A nanobody against a Mobiluncus methyltransferase

The starting design was a 118-residue nanobody lying across the loops and an adjacent helix of the methylated-DNA--[protein]-cysteine S-methyltransferase from uncultured Mobiluncus sp. All structures here were predicted, and every binding outcome was computed from them rather than measured.

Target sequence: MPQRREYWDSRPLSTPLGWMYLAASEQGLTRCVLDENPTKTHAPGDSLHTNSAHQAPELNGRIATECPIPGMPTAARNLCNLTRSQLEEYFAGTRRSFRIPLDLSGSEFRRRIWQTCAAISYGHTRTYSQLAVEAGSPGAARAVGQAMHSNPVVIIVPCHRVVAARGLGGYGPGIEIKQWLLDWERQHGR

Starting nanobody: EVQLLESGGGEVQPGGSLRLSCAASGFTIYFYFMHWYRQAPGKQREWVSTISVFGRTSYAESVKGRFTISRDNAKNTLYLQMSSLRAEDTAVYYCARGRGGRADPDVWGQGTLVTVKP

This is the structural model for those sequences.
């Protein structure tokens, strides 16, 4: 199994949904995740134990006191900077699509589903069944749901735009975040 | 233009109540963490209360049980209901929009004065 080297950006990104964290390889973005506790209230001066507790626990102490992570290649740092810029535009309501090289690890099926998901236009949705058909796997709606749950780069691969036939369905970061993203896109999609 | 405008301050006796309002324009409060801060004469501005984008609330220890933050998304207005007021609550109260996470608030109102008389 090739194991690409991925590098976590030590700088969290502040968004209306809370903190986001990014990781990239030299080839592309590998992670884009929300703080697992998005309802946590932050007082001014809070240190960055903003923790994406599952995937970036090592970042807490380094961010609170340090410079950029040593050893991060220029290519990976540039990918994180690009991603931060485009996410800032998204949350300003001015960006509707992302142009960020991705380096996603997963089965051929999962990567095909994520690629198909990435093509769903801003402010629009697909059902899990519709996405399965569009990805060339009709009848695979439950497996599509599993691929959506494992999405490594939230928002950029817009799994929030994939919904159940009735209601929102699930969302790894939390159903309220899914609703917020859909409402945001509806308001800024005109 | 993004603006926050506080109102509802005034003079009140100890043990009294006031309701502060913060009208937002230029953005929709539904999408943001919203805060109340206060600044007593000669003191640093201090955090009072927050309501998250999902409606969860939190309070400074000094005001728990006496103050209630809420919002009306249809009116685009944030509220602070204050009760059992004490002399120590005398301050200029500020409404603020949060960016979430570790960032300081990015939009502030001008403030409304609350005076609790002895």
């Amino acid at each position: 199994m090739p194991q690409r080297r991925e590098y976590w950006d030590s700088r969290p990104l502040s968004t209306p949904l809370g903190w986001m964290y990014l990781a990239a390889s030299e080839q592309g973005l590998t992670r884009c995740v929300l703080d697992e506790n998005p309802t946590k209230t932050h007082a001014p001066g809070d240190s960055l134990h903003t923790n994406s507790a599952h995937q970036a626990p090592e970042l807490n102490g380094r961010i609170a006191t340090e410079c950029p992570i040593p050893g991060m290649p220029t290519a990976a740092r540039n990918l994180c900077n690009l991603t931060r810029s485009q996410l800032e535009e998204y949350f300003a309501g001015t960006r509707r699509s992302f142009r960020i090289p991705l380096d996603l690890s997963g089965s051929e099926f999962r990567r095909r589903i994520w690629q198909t998901c990435a093509a769903i236009s801003y402010g629009h949705t697909r059902t899990y069944s519709q996405l399965a058909v569009e990805a060339g796997s009709p009848g695979a709606a439950r497996a599509v749901g599993q691929a959506m749950h494992s999405n490594p780069v939230v928002i950029i691969v817009p799994c929030h735009r994939v919904v159940a036939a009735r209601g929102l369905g699930g969302y790894g970061p939390g159903i309220e975040i899914k609703q917020w993203l859909l409402d945001w896109e509806r308001q800024h999609g005109r | 233009e993004v603006q926050l405008l506080e109102s509802g301050g005034g003079e009140v006796q100890p043990g009294g109540s006031l309701r502060l309002s913060c009208a937002a324009s230029g953005f929709t409060i539904y999408f943001y963490f919203m805060h109340w801060y206060r600044q007593a004469p000669g003191k640093q501005r201090e955090w009072v209360s927050t309501i998250s984008v999902f409606g969860r609330t939190s309070y400074a220890e000094s005001v728990k049980g006496r103050f209630t933050i809420s919002r009306d998304n249809a009116k685009n207005t944030l509220y602070l209901q204050m009760s059992s007021l004490r002399a120590e609550d005398t301050a200029v109260y500020y409404c603020a929009r949060g960016r979430g996470g570790r960032a300081d608030p990015d939009v502030w109102g001008q403030g409304t004065l609350v005076t609790v008389k002895p």

Numbering is sequential along each chain, without an antibody scheme. CDR1 faced the helix: Thr28 and Tyr30 hydrogen-bonded to target Gln187 and Asp183, respectively, and Phe31 lay against target Trp180 and Trp184. In CDR2, Phe54 bridged loops and helix at target Leu17, Thr39, Glu176 and Ile177. In CDR3, Arg102 rested on target Trp19 and Asp46. This design was the initial reference, the running best against which each candidate was judged.

The first candidate, p.Tyr32His + p.Arg102Lys, scored below the reference. Tyr32 had only grazed target Trp184, and lysine lacks the flat guanidinium that may have suited target Trp19. No reliable pose emerged, and neither mutation could be blamed separately.

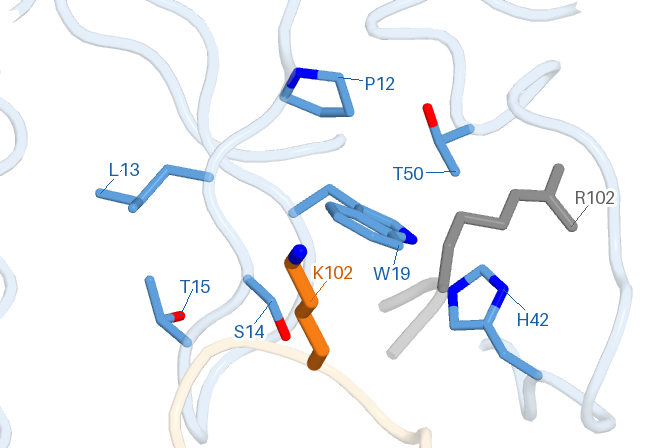
Mutation p.Arg102Lys overlaid on the earlier pose, with the old side chain gray, the new one orange and target residues, including Trp19 and His42, blue. The close-ups each come from a single predicted structure, whose polar contacts are dashed; the text follows the consensus of the predictions, so the two can differ.

With p.Phe54Met, predicted affinity was essentially unchanged. Methionine kept target Glu176 and Ile177 but let go of target Leu17 and Thr39. Binder Val53 picked up that leucine, perhaps compensating, while Arg102 left target Trp19. Phenylalanine stayed.

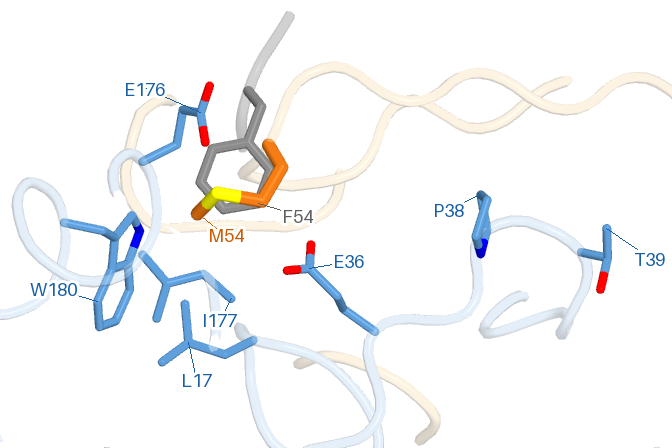
Mutation p.Phe54Met among target Leu17, Thr39, Glu176 and Ile177.

The pair p.Tyr32Glu + p.Phe54Lys was predicted to weaken binding greatly. The complex could not be modelled with confidence. A charge may be costly in Phe54's partly hydrophobic site, although glutamate near target Trp184 could also have hurt.

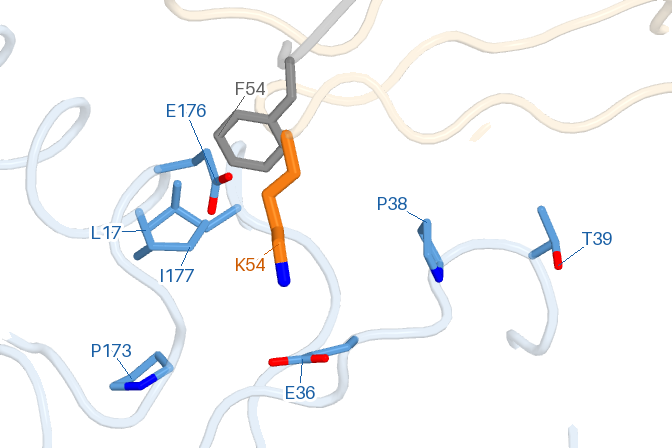
Mutation p.Phe54Lys with target Leu17, Glu176 and Ile177.

Predicted affinity fell steeply with p.Phe31Ile + p.Thr50Arg + p.Gly101Gln. These removed the ring lying on the target helix, put a long cation where threonine had met target Thr41, and enlarged a glycine near target Trp19. Without a dependable pose, the cause remained open.

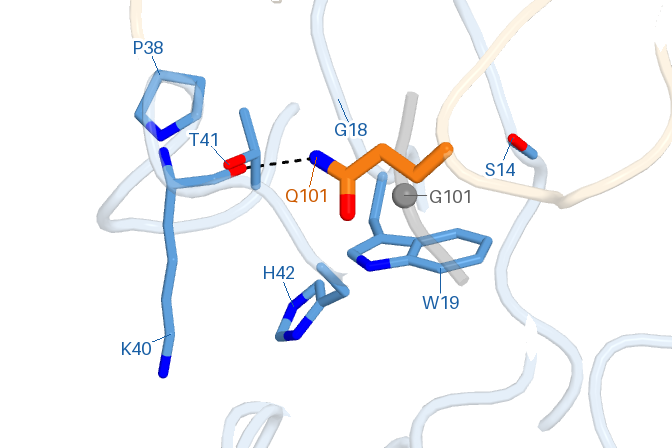
Mutation p.Gly101Gln with target Gly18, Trp19 and His42.

On its own, p.Tyr30Ile scored below the reference. Tyrosine had both leaned on and hydrogen-bonded to target Asp183. Isoleucine has no side-chain donor for that carboxylate, a plausible explanation, though this candidate's placement was uncertain.

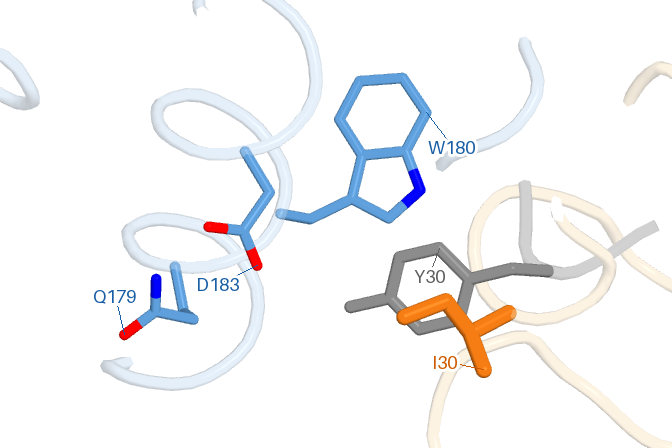
Mutation p.Tyr30Ile with target Gln179, Trp180 and Asp183.

Next, p.Gly101Val was predicted to strengthen binding greatly. Glycine had merely brushed the surface. Valine nestled against target Ser14, Gly18 and Trp19, while its backbone hydrogen-bonded to target Ser14 and the main chain of target Thr15. The Arg102 backbone also bonded to that serine. A compact, branched side chain probably filled unused space and steadied the loop. This became the reference.

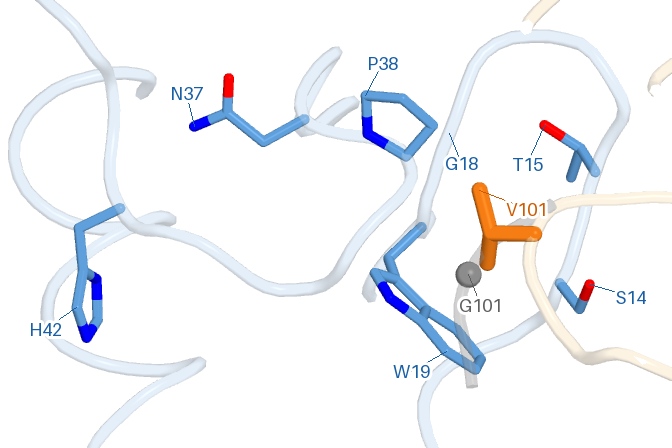
Mutation p.Gly101Val among target Ser14, Thr15, Gly18 and Trp19.

Adding p.Ser52Asn left predicted affinity about level. Serine had had no consistent partner, whereas asparagine hydrogen-bonded to the backbone of target Thr39. Phe54 meanwhile lost a contact it had acquired with target Trp180, possibly cancelling the gain. The reference stood.

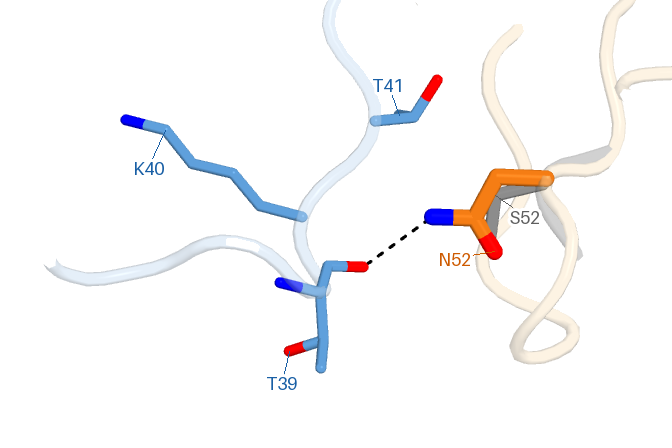
Mutation p.Ser52Asn beside target Thr39, Lys40 and Thr41, with the old binder overlaid on the new pose.

The combination p.Ser52Asn + p.Arg102Gly + p.Ala103Arg scored above the reference. Where alanine had made no lasting contact, Arg103 formed a salt bridge with target Glu88 and hydrogen bonds to target Ser14. Position 102 exchanged target Ser14 and Trp19 for a main-chain bond with target Gly45. Asn52 engaged target Thr39 and Thr41, and His35 reached target Pro44, although Phe54 again left target Trp180. Since Asn52 alone had been neutral, the CDR3 pair probably mattered, but its members were not separated. All three mutations were carried forward.

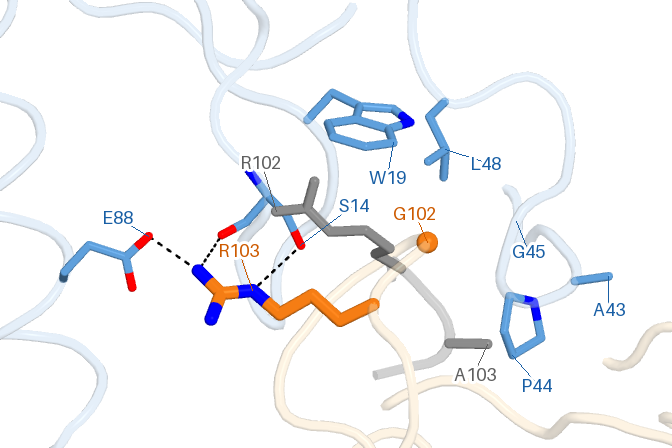
Mutations p.Arg102Gly + p.Ala103Arg with target Ser14, Trp19, Gly45 and Glu88.

Predicted affinity fell with p.Gly102Asn. The backbone bond switched from target Gly45 to target Ser14, and Val101 lost its bond to target Thr15. His35 and Phe54 also came away from target Pro44 and Leu17. Asparagine seemingly disturbed the loop without adding packing in return.

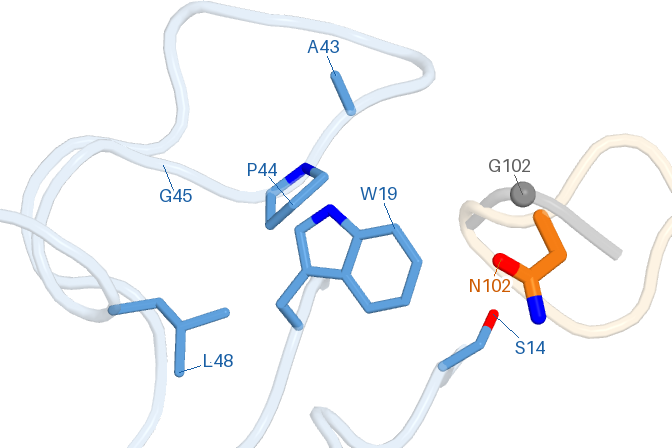
Mutation p.Gly102Asn near target Ser14, Pro44 and Gly45.

The candidate p.Tyr30Lys + p.Thr50Phe + p.Gly102Met scored on a par with the reference and was not kept. In a shifted pose, Lys30 replaced tyrosine's hydrogen bond to target Asp183 with a salt bridge, and Phe50 lay on target Lys40 and Thr41, where threonine had made little contact. Met102 gave up target Gly45 but spread across target Ser14, Trp19, His42 and Pro44. Arg56 paired with target Glu176, while His35 and framework Trp47 left target Pro44. Gains and losses apparently balanced.

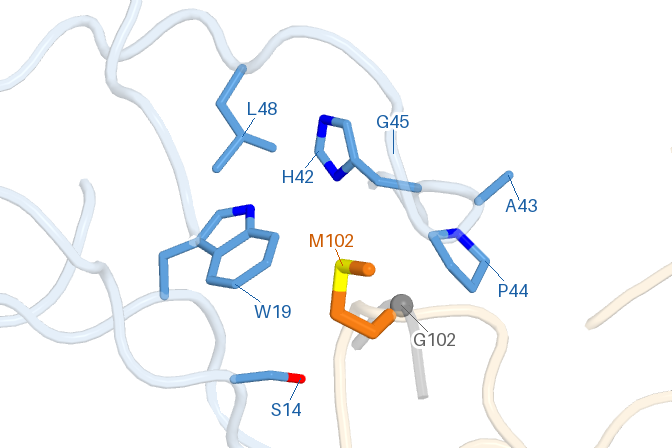
Mutation p.Gly102Met among target Ser14, Trp19, His42 and Pro44.

For p.Val53Glu + p.Phe54Ala, predicted affinity dropped sharply. Valine had sat against target Pro16 and Trp180, an unpromising place for a carboxylate, and alanine could hardly span the site of the Phe54 ring. Lost hydrophobic packing was a likely cause, but no trustworthy pose confirmed it.

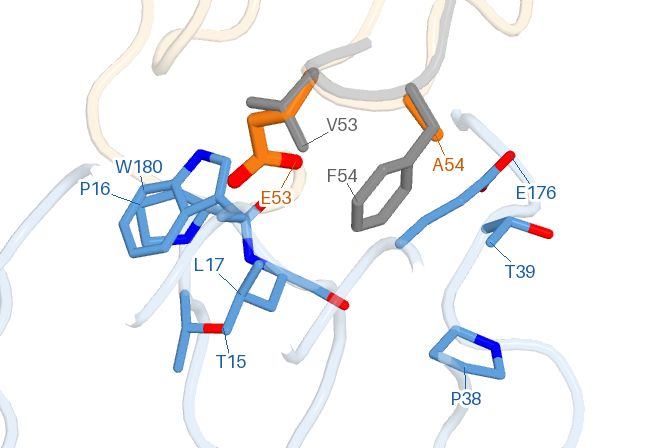
Mutations p.Val53Glu + p.Phe54Ala overlaid on the earlier pose, with target Pro16, Leu17 and Trp180.

Alone, p.Phe33Tyr made no appreciable difference to predicted binding. Either ring rested on target Pro16, and the hydroxyl found no hydrogen-bond partner on the target. The reference was retained.

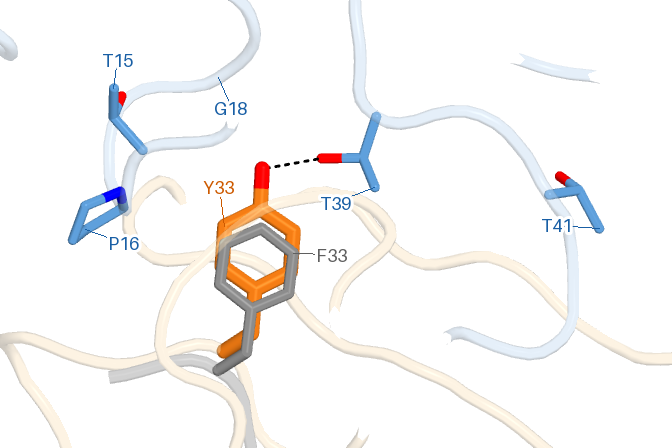
Mutation p.Phe33Tyr near target Pro16 and Thr41.

The reversion p.Val101Gly scored far below the reference. Valine's packing and its backbone bonds to target Ser14 and Thr15 gave way to a backbone bond with target Trp19. Farther off, Tyr30 lost target Trp180 and Asn52 lost target Thr39 and Thr41, suggesting that valine helped seat the other loops too.

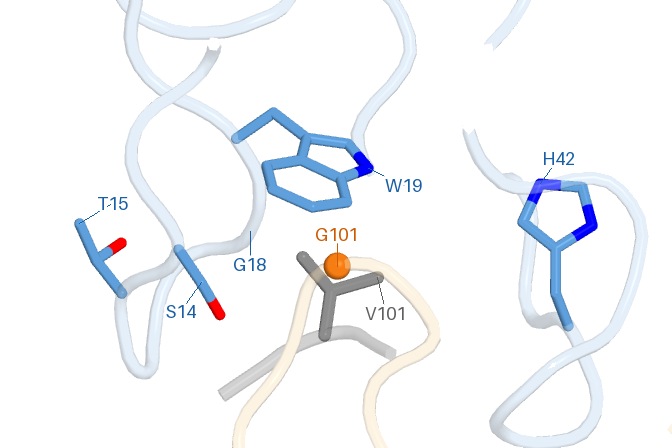
Mutation p.Val101Gly among target Ser14, Thr15 and Trp19.

Together, p.His35Leu + p.Thr57His + p.Arg103His were predicted to weaken binding substantially. Leu35 still met target Pro44, and position 57 lost only a glancing touch on target Thr41. His103, shorter than arginine and mostly uncharged, stayed against target Ser14 but lacked the hydrogen bonds and the bridge to target Glu88. Val101 also loosened from target Ser14 and Thr15. The arginine's loss seemed the likeliest cause, though it was not isolated.

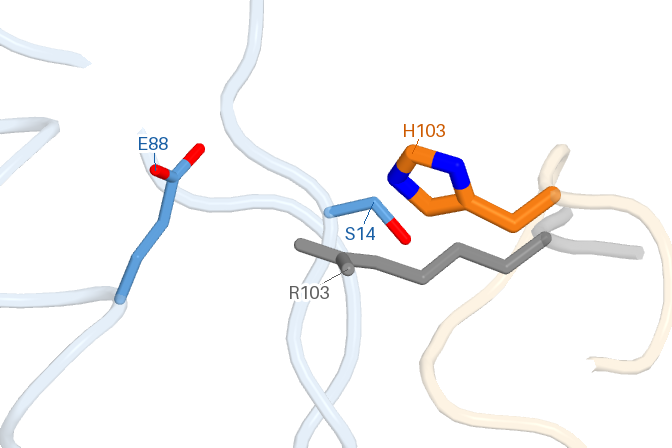
Mutation p.Arg103His with target Ser14 and Glu88.

A large fall in predicted affinity followed p.Arg99Phe + p.Arg103Pro. Phe99 settled onto target Pro16 and Phe91, which arginine had only skimmed. Pro103 touched target Ser14 but could not supply arginine's polar bonds, and Val101 lost its bond to target Thr15. The new packing apparently could not offset those losses.

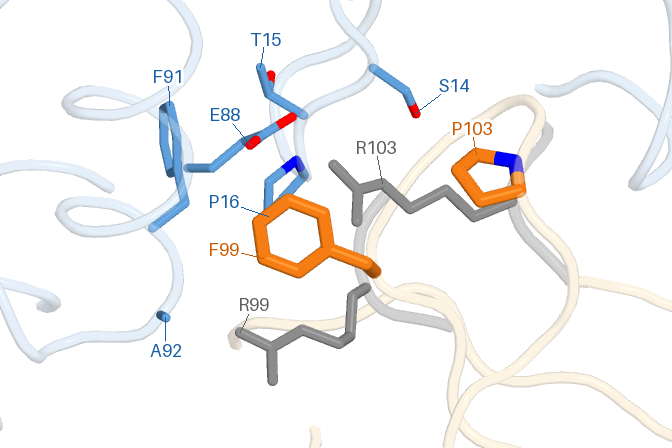
Mutations p.Arg99Phe + p.Arg103Pro with target Ser14, Pro16, Glu88 and Phe91.

With p.Phe33Tyr + p.Val53Pro, predicted affinity rose. Tyr33 kept target Pro16 and added target Thr41, while Pro53 touched target Pro16 and Trp180 less than valine had. However, that tryptophan gained a hydrogen bond with the binder's Phe31 backbone and renewed contact with Phe54. Because Tyr33 alone had been neutral, proline presumably helped, alone or with the tyrosine, perhaps by constraining CDR2. Both mutations were kept.

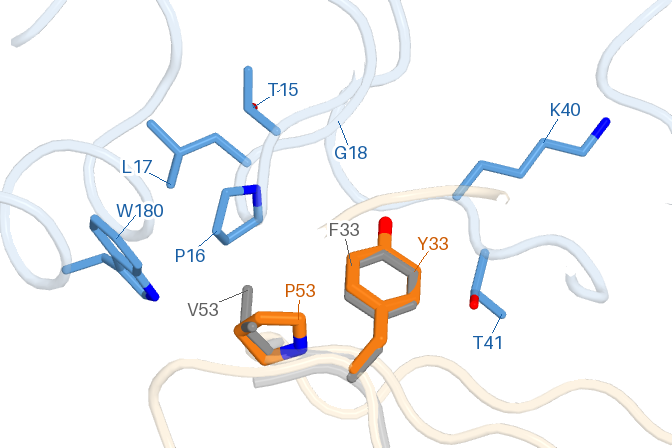
Mutations p.Phe33Tyr + p.Val53Pro with target Pro16, Thr41 and Trp180.

That candidate was the best overall, scoring far above the start with a confidently predicted interface. It carried p.Phe33Tyr + p.Ser52Asn + p.Val53Pro + p.Gly101Val + p.Arg102Gly + p.Ala103Arg.

Final nanobody: EVQLLESGGGEVQPGGSLRLSCAASGFTIYFYYMHWYRQAPGKQREWVSTINPFGRTSYAESVKGRFTISRDNAKNTLYLQMSSLRAEDTAVYYCARGRGVGRDPDVWGQGTLVTVKP

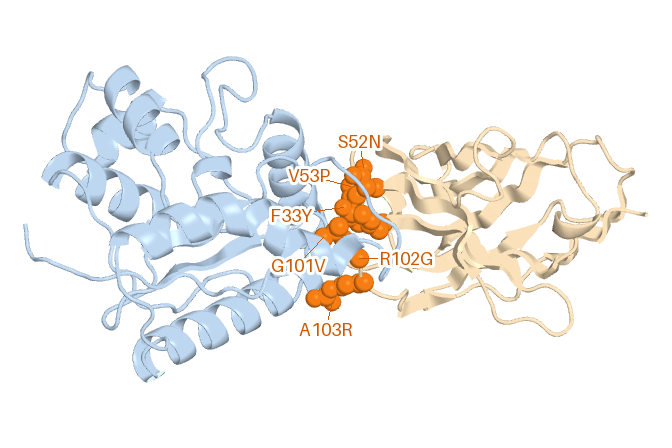
The whole final complex, with the target pale blue, the binder pale orange and side chains that differ from the start as orange spheres.

The predictions most clearly favored a compact hydrophobic residue, valine, at binder position 101, against target Ser14, Gly18 and Trp19. Beside it they favored Gly102 with Arg103, whose long cationic side chain reached target Glu88. Along the target helix, the preferred designs kept aromatic Phe31, a donor at position 30 for target Asp183, and a sizeable hydrophobic residue at 54, with Pro53 and Tyr33 as a further refinement. Glycine at 101, asparagine at 102 and isoleucine at 30 were each disfavored, as were combinations that removed Arg103 or put charge at 53 or 54. Extra contacts did not reliably raise predicted affinity when existing ones were lost in exchange.